How does a binder grip a surface where greasy side chains lie among charged ones? That is the problem posed by this site on a DNA-binding protein from Bifidobacterium: burying hydrocarbon is favorable, but stripping water from a neighboring charge is costly unless it finds a partner.

The target sequence is: MATDMLPKYVRDISDRLDVLADTVRDVFDTIYVNEEEAMRFLGVGRDFFRRYYKPFCGLKQGNTMTYRKSELLARRERLRSELGGSRAVDSE

The binder is a nanobody, which starts as: QVQLQESGGGLVQAGGSLRLSCAASGNTSDIDFMGWYRQAPGKEREFVAGILDDIINYADSVKGRFTISRDNAKNTVYLQMNSLKPEDTAVYYCAAQNVDDDDQYWGQGTQVTVSS

The target's P55, F56, L59 and M65 supply nonpolar surface, amid basic R50, R51, K54, K60, R68, R75 and R78 and acidic E35, E71 and E82. Numbering runs sequentially along each chain, not by an antibody scheme. Every structure and binding effect described here is computed, not measured. Each round makes substitutions in the template, the best binder so far, and they are carried forward only if they improve on it.

What is the predicted verdict on F33E? Detrimental. In CDR1, the binder's F33 rests against the target's P55 and F56, and with glutamate there the binder cannot be placed reliably. A carboxylate is probably a poor replacement for a ring covering nonpolar surface.

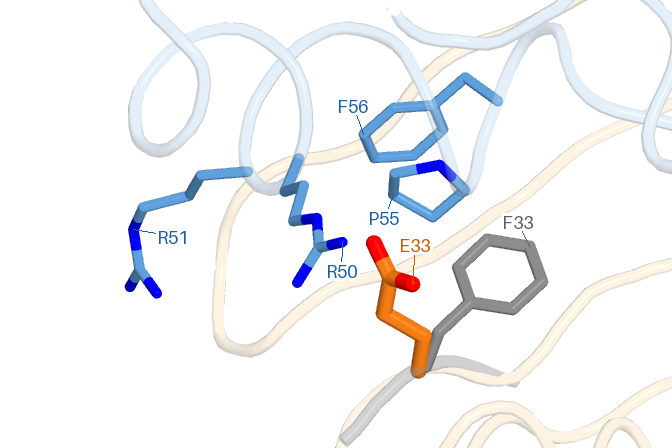
F33E is overlaid on the template's pose near target R50, R51, P55 and F56, with the old side chain gray, the new one orange and target residues blue. These views use one predicted model apiece and draw its polar contacts as dashes; the discussion ignores those that don't recur across predictions.

Is the binder with Q97D predicted to be weaker or stronger? Weaker. Q97 in CDR3 only grazes target K54, P55 and M65, and the variant has no dependable bound structure. Despite the nearby lysine, the shorter aspartate may bring charge into a partly nonpolar spot without reaching a partner.

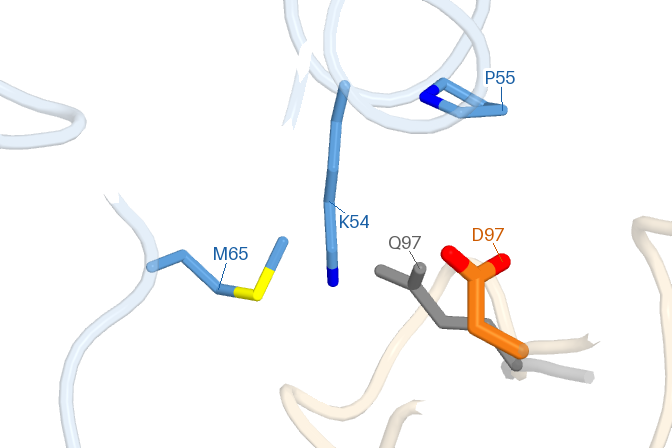
Q97D is shown with target K54, P55 and M65.

Which word fits the D100R variant's modelled binding, stronger or weaker? Weaker. D100 in CDR3 lies just within reach of target R50. Reversing its charge plausibly sets two arginines against each other, although the variant's position is too uncertain to show this.

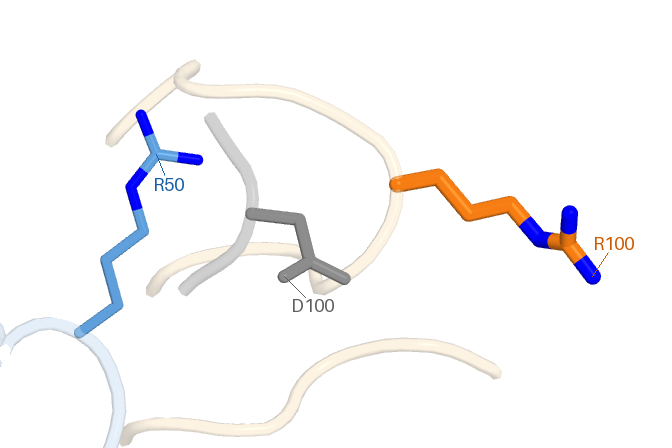
D100R is overlaid on the template's pose beside target R50.

Is I51P/D101E expected to enhance affinity, reduce it or leave it alone? Reduce it. I51 in CDR2 brushes target F56, while D101 in CDR3 makes a backbone hydrogen bond to target K54. No trustworthy complex emerges. Proline could distort the start of CDR2, but the two substitutions cannot be judged separately.

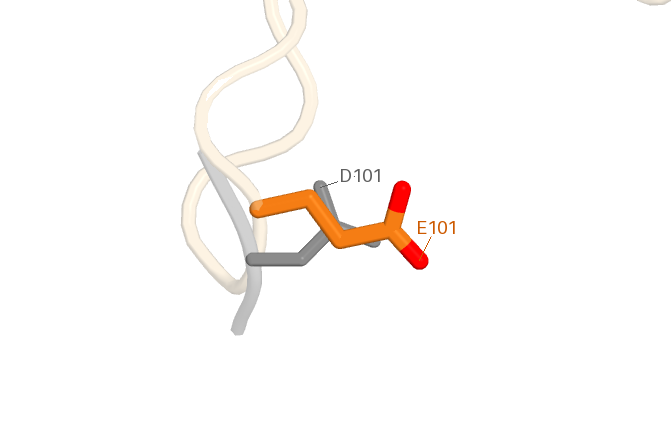
D101E is shown with no target residue close enough to draw.

What is the computed verdict on N57V? Detrimental. N57 in CDR2 lies against target F56 and R75, and valine leaves the binding arrangement unresolved. A position bordering both a ring and a charge may need polar atoms, which valine's side chain lacks.

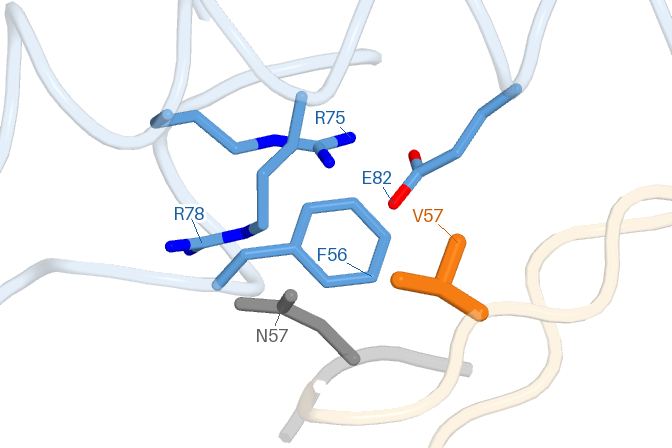
N57V is shown with target F56, R75, R78 and E82.

Weaker or stronger in prediction: the binder with D53E? Stronger, and it becomes the template. This CDR2 residue forms a salt bridge with target R51 both before and after, so the kind of contact does not explain the gain. Glutamate's extra methylene may let the charges meet more comfortably.

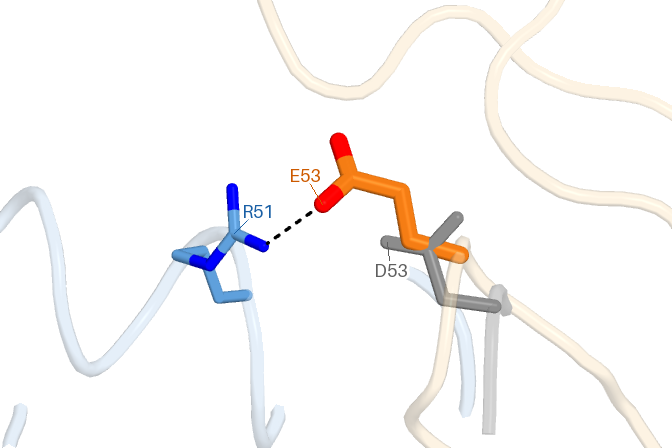
D53E is shown beside target R51.

Is stronger or weaker the word for the I55F variant's predicted binding? Weaker, by a wide margin. I55 in CDR2 nestles among target R51, Y52 and F56, whereas the phenylalanine variant finds no convincing fit. Both side chains are hydrophobic, so shape probably matters here as well as greasiness.

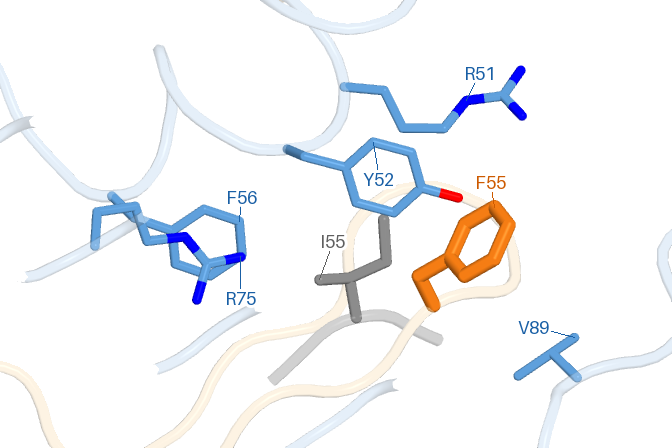
I55F is shown with target R51, Y52, F56, R75 and V89.

Does I56K/N57Q classify as affinity-enhancing, affinity-reducing or neutral? Affinity-reducing, as modelled. Binder I56 has only glancing contact with target E82. In this template, binder N57 touches target F56 and R75 and hydrogen-bonds to R75 and R78. The variant's contacts are uncertain. Longer glutamine might misplace those bonds, or lysine might be unwelcome near the arginines; the round cannot tell which.

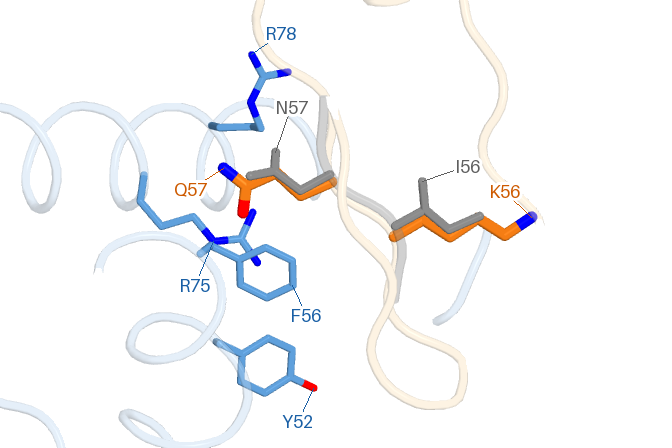
I56K/N57Q is shown with target Y52, F56, R75 and R78.

What verdict does the prediction give D101P? Strongly detrimental. Binder D101 has a backbone hydrogen bond to target K54, and the proline variant cannot be positioned with confidence. Proline removes the charge and the backbone NH while restricting the chain, so it may reshape CDR3.

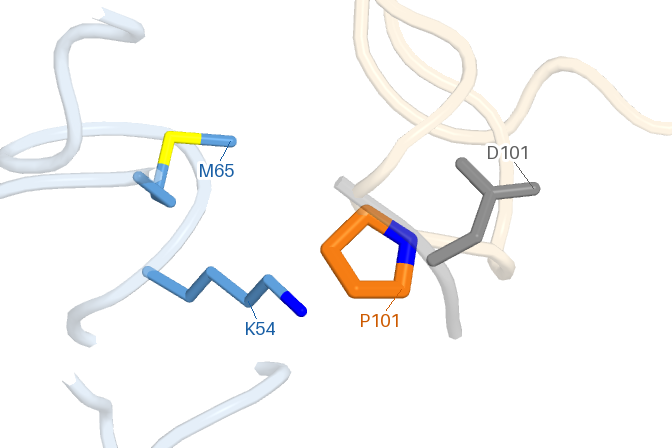
D101P is overlaid on the template's pose near target K54 and M65.

With I56R, is binding expected to be weaker or stronger? Weaker. Binder I56 skims target E82, so a salt bridge is imaginable, but no reliable structure supports one. Isoleucine may help hold CDR2 in shape, or the site's many positive charges may outweigh one nearby acid.

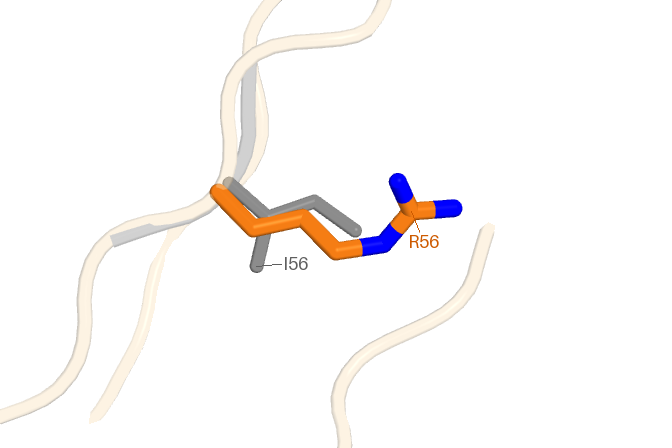
I56R is shown with no target residue within drawing range.

Which describes the N57S variant's computed binding, stronger or weaker? Weaker. Serine keeps asparagine's contact with target F56 and its hydrogen bond to R75, but loses the packing against R75 and the bond to R78. The binder also shifts: its L52 gains contact with target F56, its I55 leaves target R51, and its Y58 and V99 lose backbone hydrogen bonds to target R78 and K54, respectively. Serine seems too short to engage both arginines.

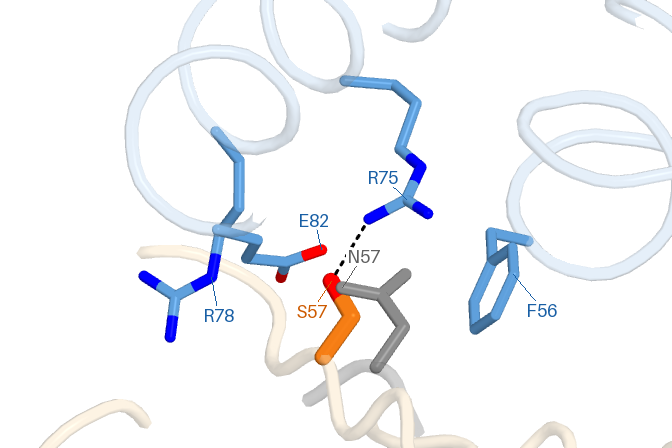
N57S is shown with target F56, R75, R78 and E82.

Is D101W predicted to be affinity-enhancing, affinity-reducing or neutral? Sharply affinity-reducing. Tryptophan could in principle preserve the backbone hydrogen bond from binder position 101 to target K54, yet no credible complex results. That bond alone does not explain the loss; the loop may prefer a small, acidic residue.

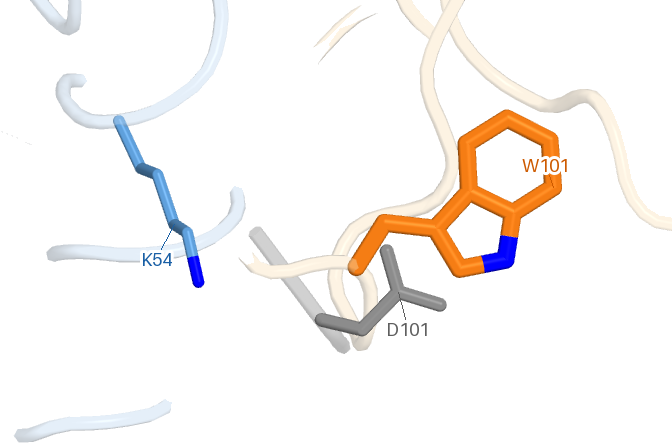
D101W is overlaid on the template's pose beside target K54.

What is the modelled verdict on I55E? Severely detrimental. Binder I55 sits against target R51, Y52 and F56, and glutamate leaves the complex poorly defined. Any attraction to the arginine is probably outweighed by the cost of burying a charge against aromatic rings.

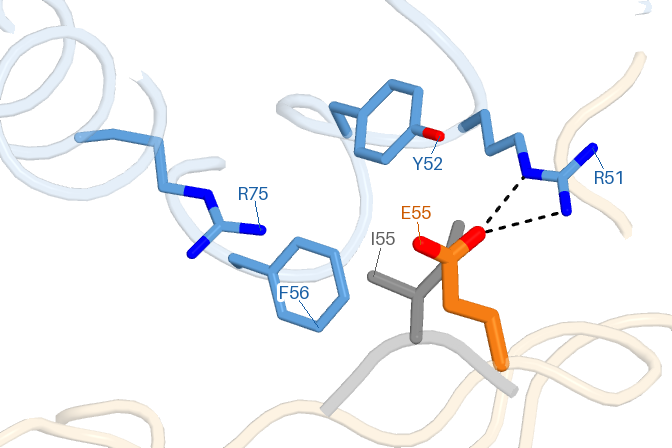
I55E is shown with target R51, Y52, F56 and R75.

Weaker or stronger: the binder with I55F/D103A? Far weaker, by prediction. The substitutions replace the isoleucine lying against target R51, Y52 and F56 and remove a CDR3 salt bridge to target K60. The variant has no settled placement. I55F alone already causes a large loss, so the effect of D103A remains unknown.

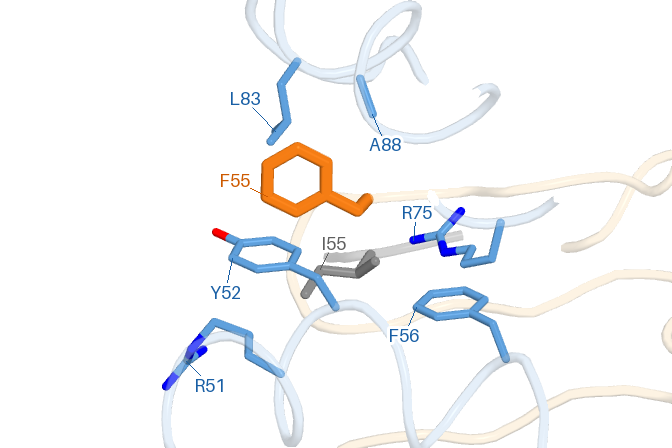
I55F is shown with target R51, Y52, F56, R75, L83 and A88.

Should the I55Y variant's predicted binding be called stronger or weaker? Weaker. Tyrosine keeps contact with target Y52 and F56, exchanges R51 for E82, and hydrogen-bonds to R75 and E82. Meanwhile binder N57 loses its packing against target R75 and its bond to R78, binder Q104 leaves target L59, and binder E44 approaches the like-charged target E71. The hydroxyl's bonds may explain why tyrosine costs less than phenylalanine, but a ring still seems to disturb its neighbors.

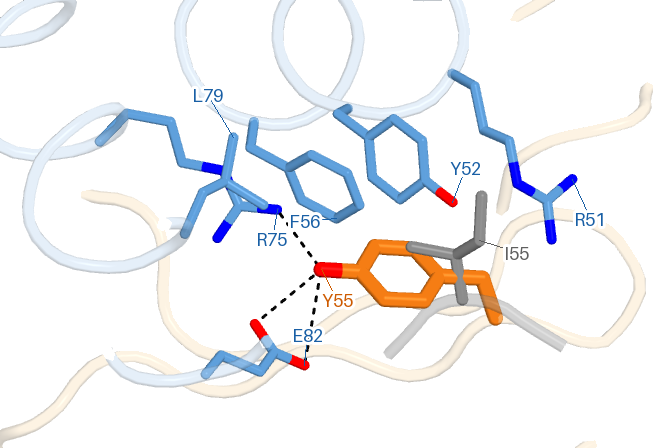
I55Y is shown with target R51, Y52, F56, R75, L79 and E82.

Does G50Y/D101Y enhance, reduce or preserve computed affinity? It greatly reduces it. G50 in CDR2 is at the edge of contact with target F56, and binder D101 makes the backbone bond to target K54. Neither tyrosine can be located reliably. Crowding at either position is plausible, and the second substitution echoes D101W, but neither is isolated.

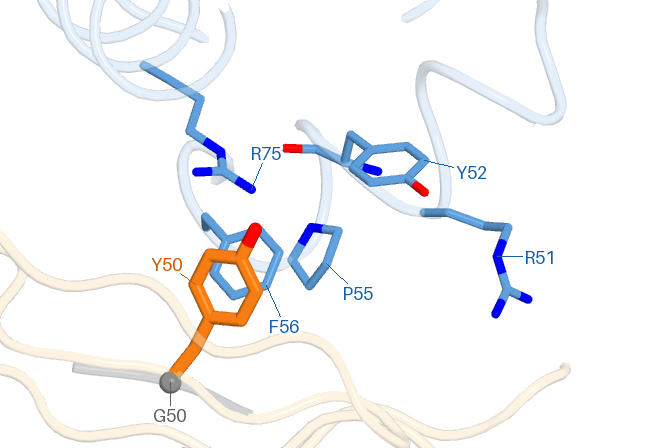
G50Y is overlaid on the template's pose near target R51, Y52, P55, F56 and R75.

What verdict is expected for E53L/Y58R? Strongly detrimental. In CDR2, E53 forms a salt bridge with target R51 and Y58 makes a backbone hydrogen bond to target R78. The variant's binding mode is unclear. Leucine cannot keep the bridge and arginine adds positive charge near target R78, so either or both could be responsible.

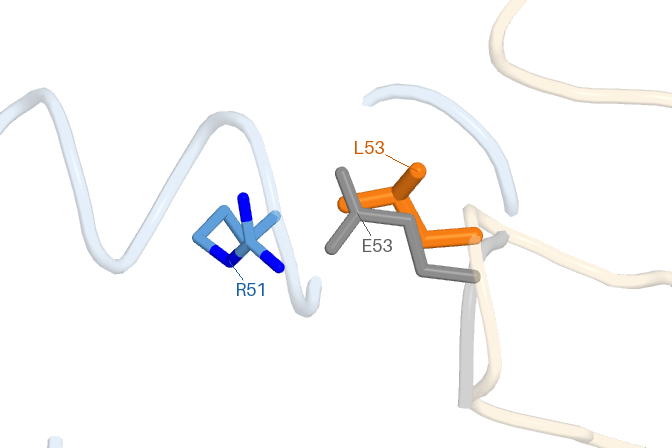
E53L is overlaid on the template's pose beside target R51.

Is the binder with L52Y modelled as weaker or stronger? Much stronger, and it becomes the template, retaining D53E. Leucine at this CDR2 position leans on target R51, while tyrosine extends across R51, P55 and F56. The broader ring probably covers the nonpolar patch more completely.

Other contacts rearrange too. Binder D54 gains a salt bridge with target R51, binder Q97 hydrogen-bonds to the backbone of target P55, and binder V99 settles against target K54. The backbone bonds from binder V99 and D101 to target K54 disappear, as does a salt bridge between binder D100 and target R50, so these appear dispensable in the new arrangement.

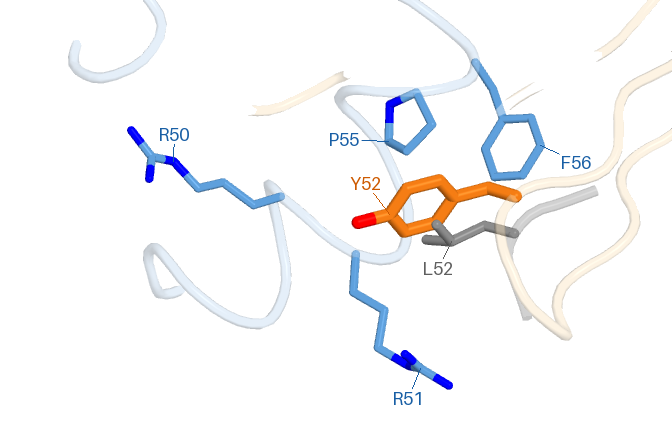
L52Y is shown with target R50, R51, P55 and F56.

Which word suits the D54N/N57D variant's predicted binding, stronger or weaker? Stronger, and both substitutions join the template. Binder position 54 gives up its salt bridge with target R51 and keeps no consistent contact. Binder D57 lies against target F56, R75 and R78, replacing asparagine's hydrogen bonds to the two arginines with salt bridges, despite the like-charged target E82 nearby. Adding charge while preserving shape is a plausible source of the gain, but neither substitution is tested alone.

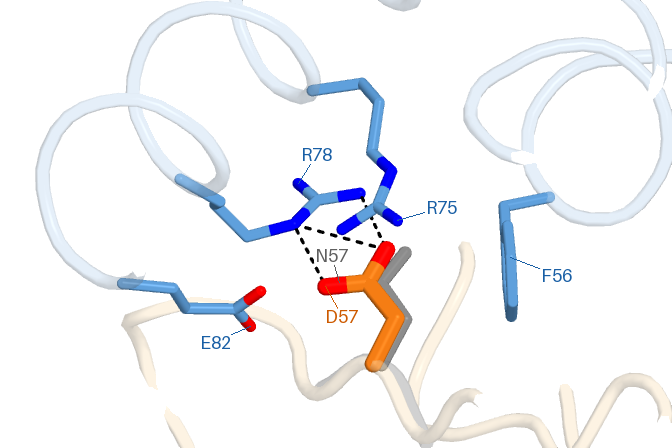
N57D is shown with target F56, R75, R78 and E82.

The best design overall is L52Y/D53E/D54N/N57D, which has a confidently modelled interface and is predicted to bind far better than the start. Its sequence is: QVQLQESGGGLVQAGGSLRLSCAASGNTSDIDFMGWYRQAPGKEREFVAGIYENIIDYADSVKGRFTISRDNAKNTVYLQMNSLKPEDTAVYYCAAQNVDDDDQYWGQGTQVTVSS

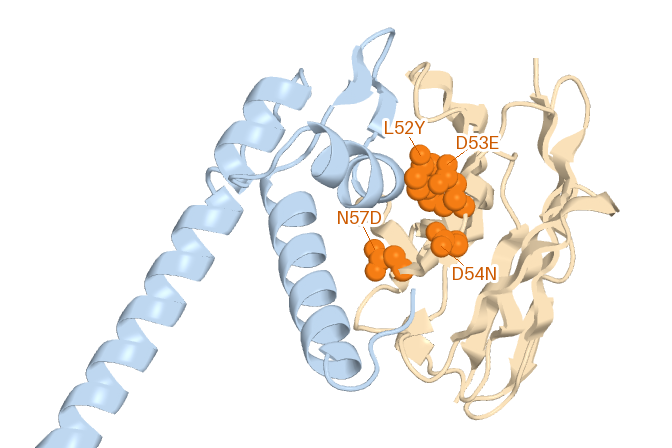
The whole final complex is shown with the target pale blue, the binder pale orange and the side chains that differ from the start as orange spheres.

What does this target want from a binder? The predictions favor nonpolar and aromatic cover for the patch around target P55 and F56, supplied by binder F33, F47, Y52, I55 and V99. Tyrosine suits binder position 52, whereas 55 prefers isoleucine to either ring tried. Beside that patch they favor acids: aspartate at 57, in the company of N54, facing target R75 and R78, and glutamate at 53, although its salt bridge does not persist in the final model.

The rest of the modelled interface includes positions never varied. Binder D102 pairs with target K54, binder Q104 hydrogen-bonds to the backbone of target G58 and K60, framework W106 covers target L59, and framework E44 pairs with target R68.

The predictions disfavor acids at binder positions 33, 55 and 97, arginine at 56 or 100, valine or serine at 57, and proline or tryptophan at 101. Overall, they favor closely fitted nonpolar side chains over the greasy patch, with negative charge placed where it can reach the basic residues around it.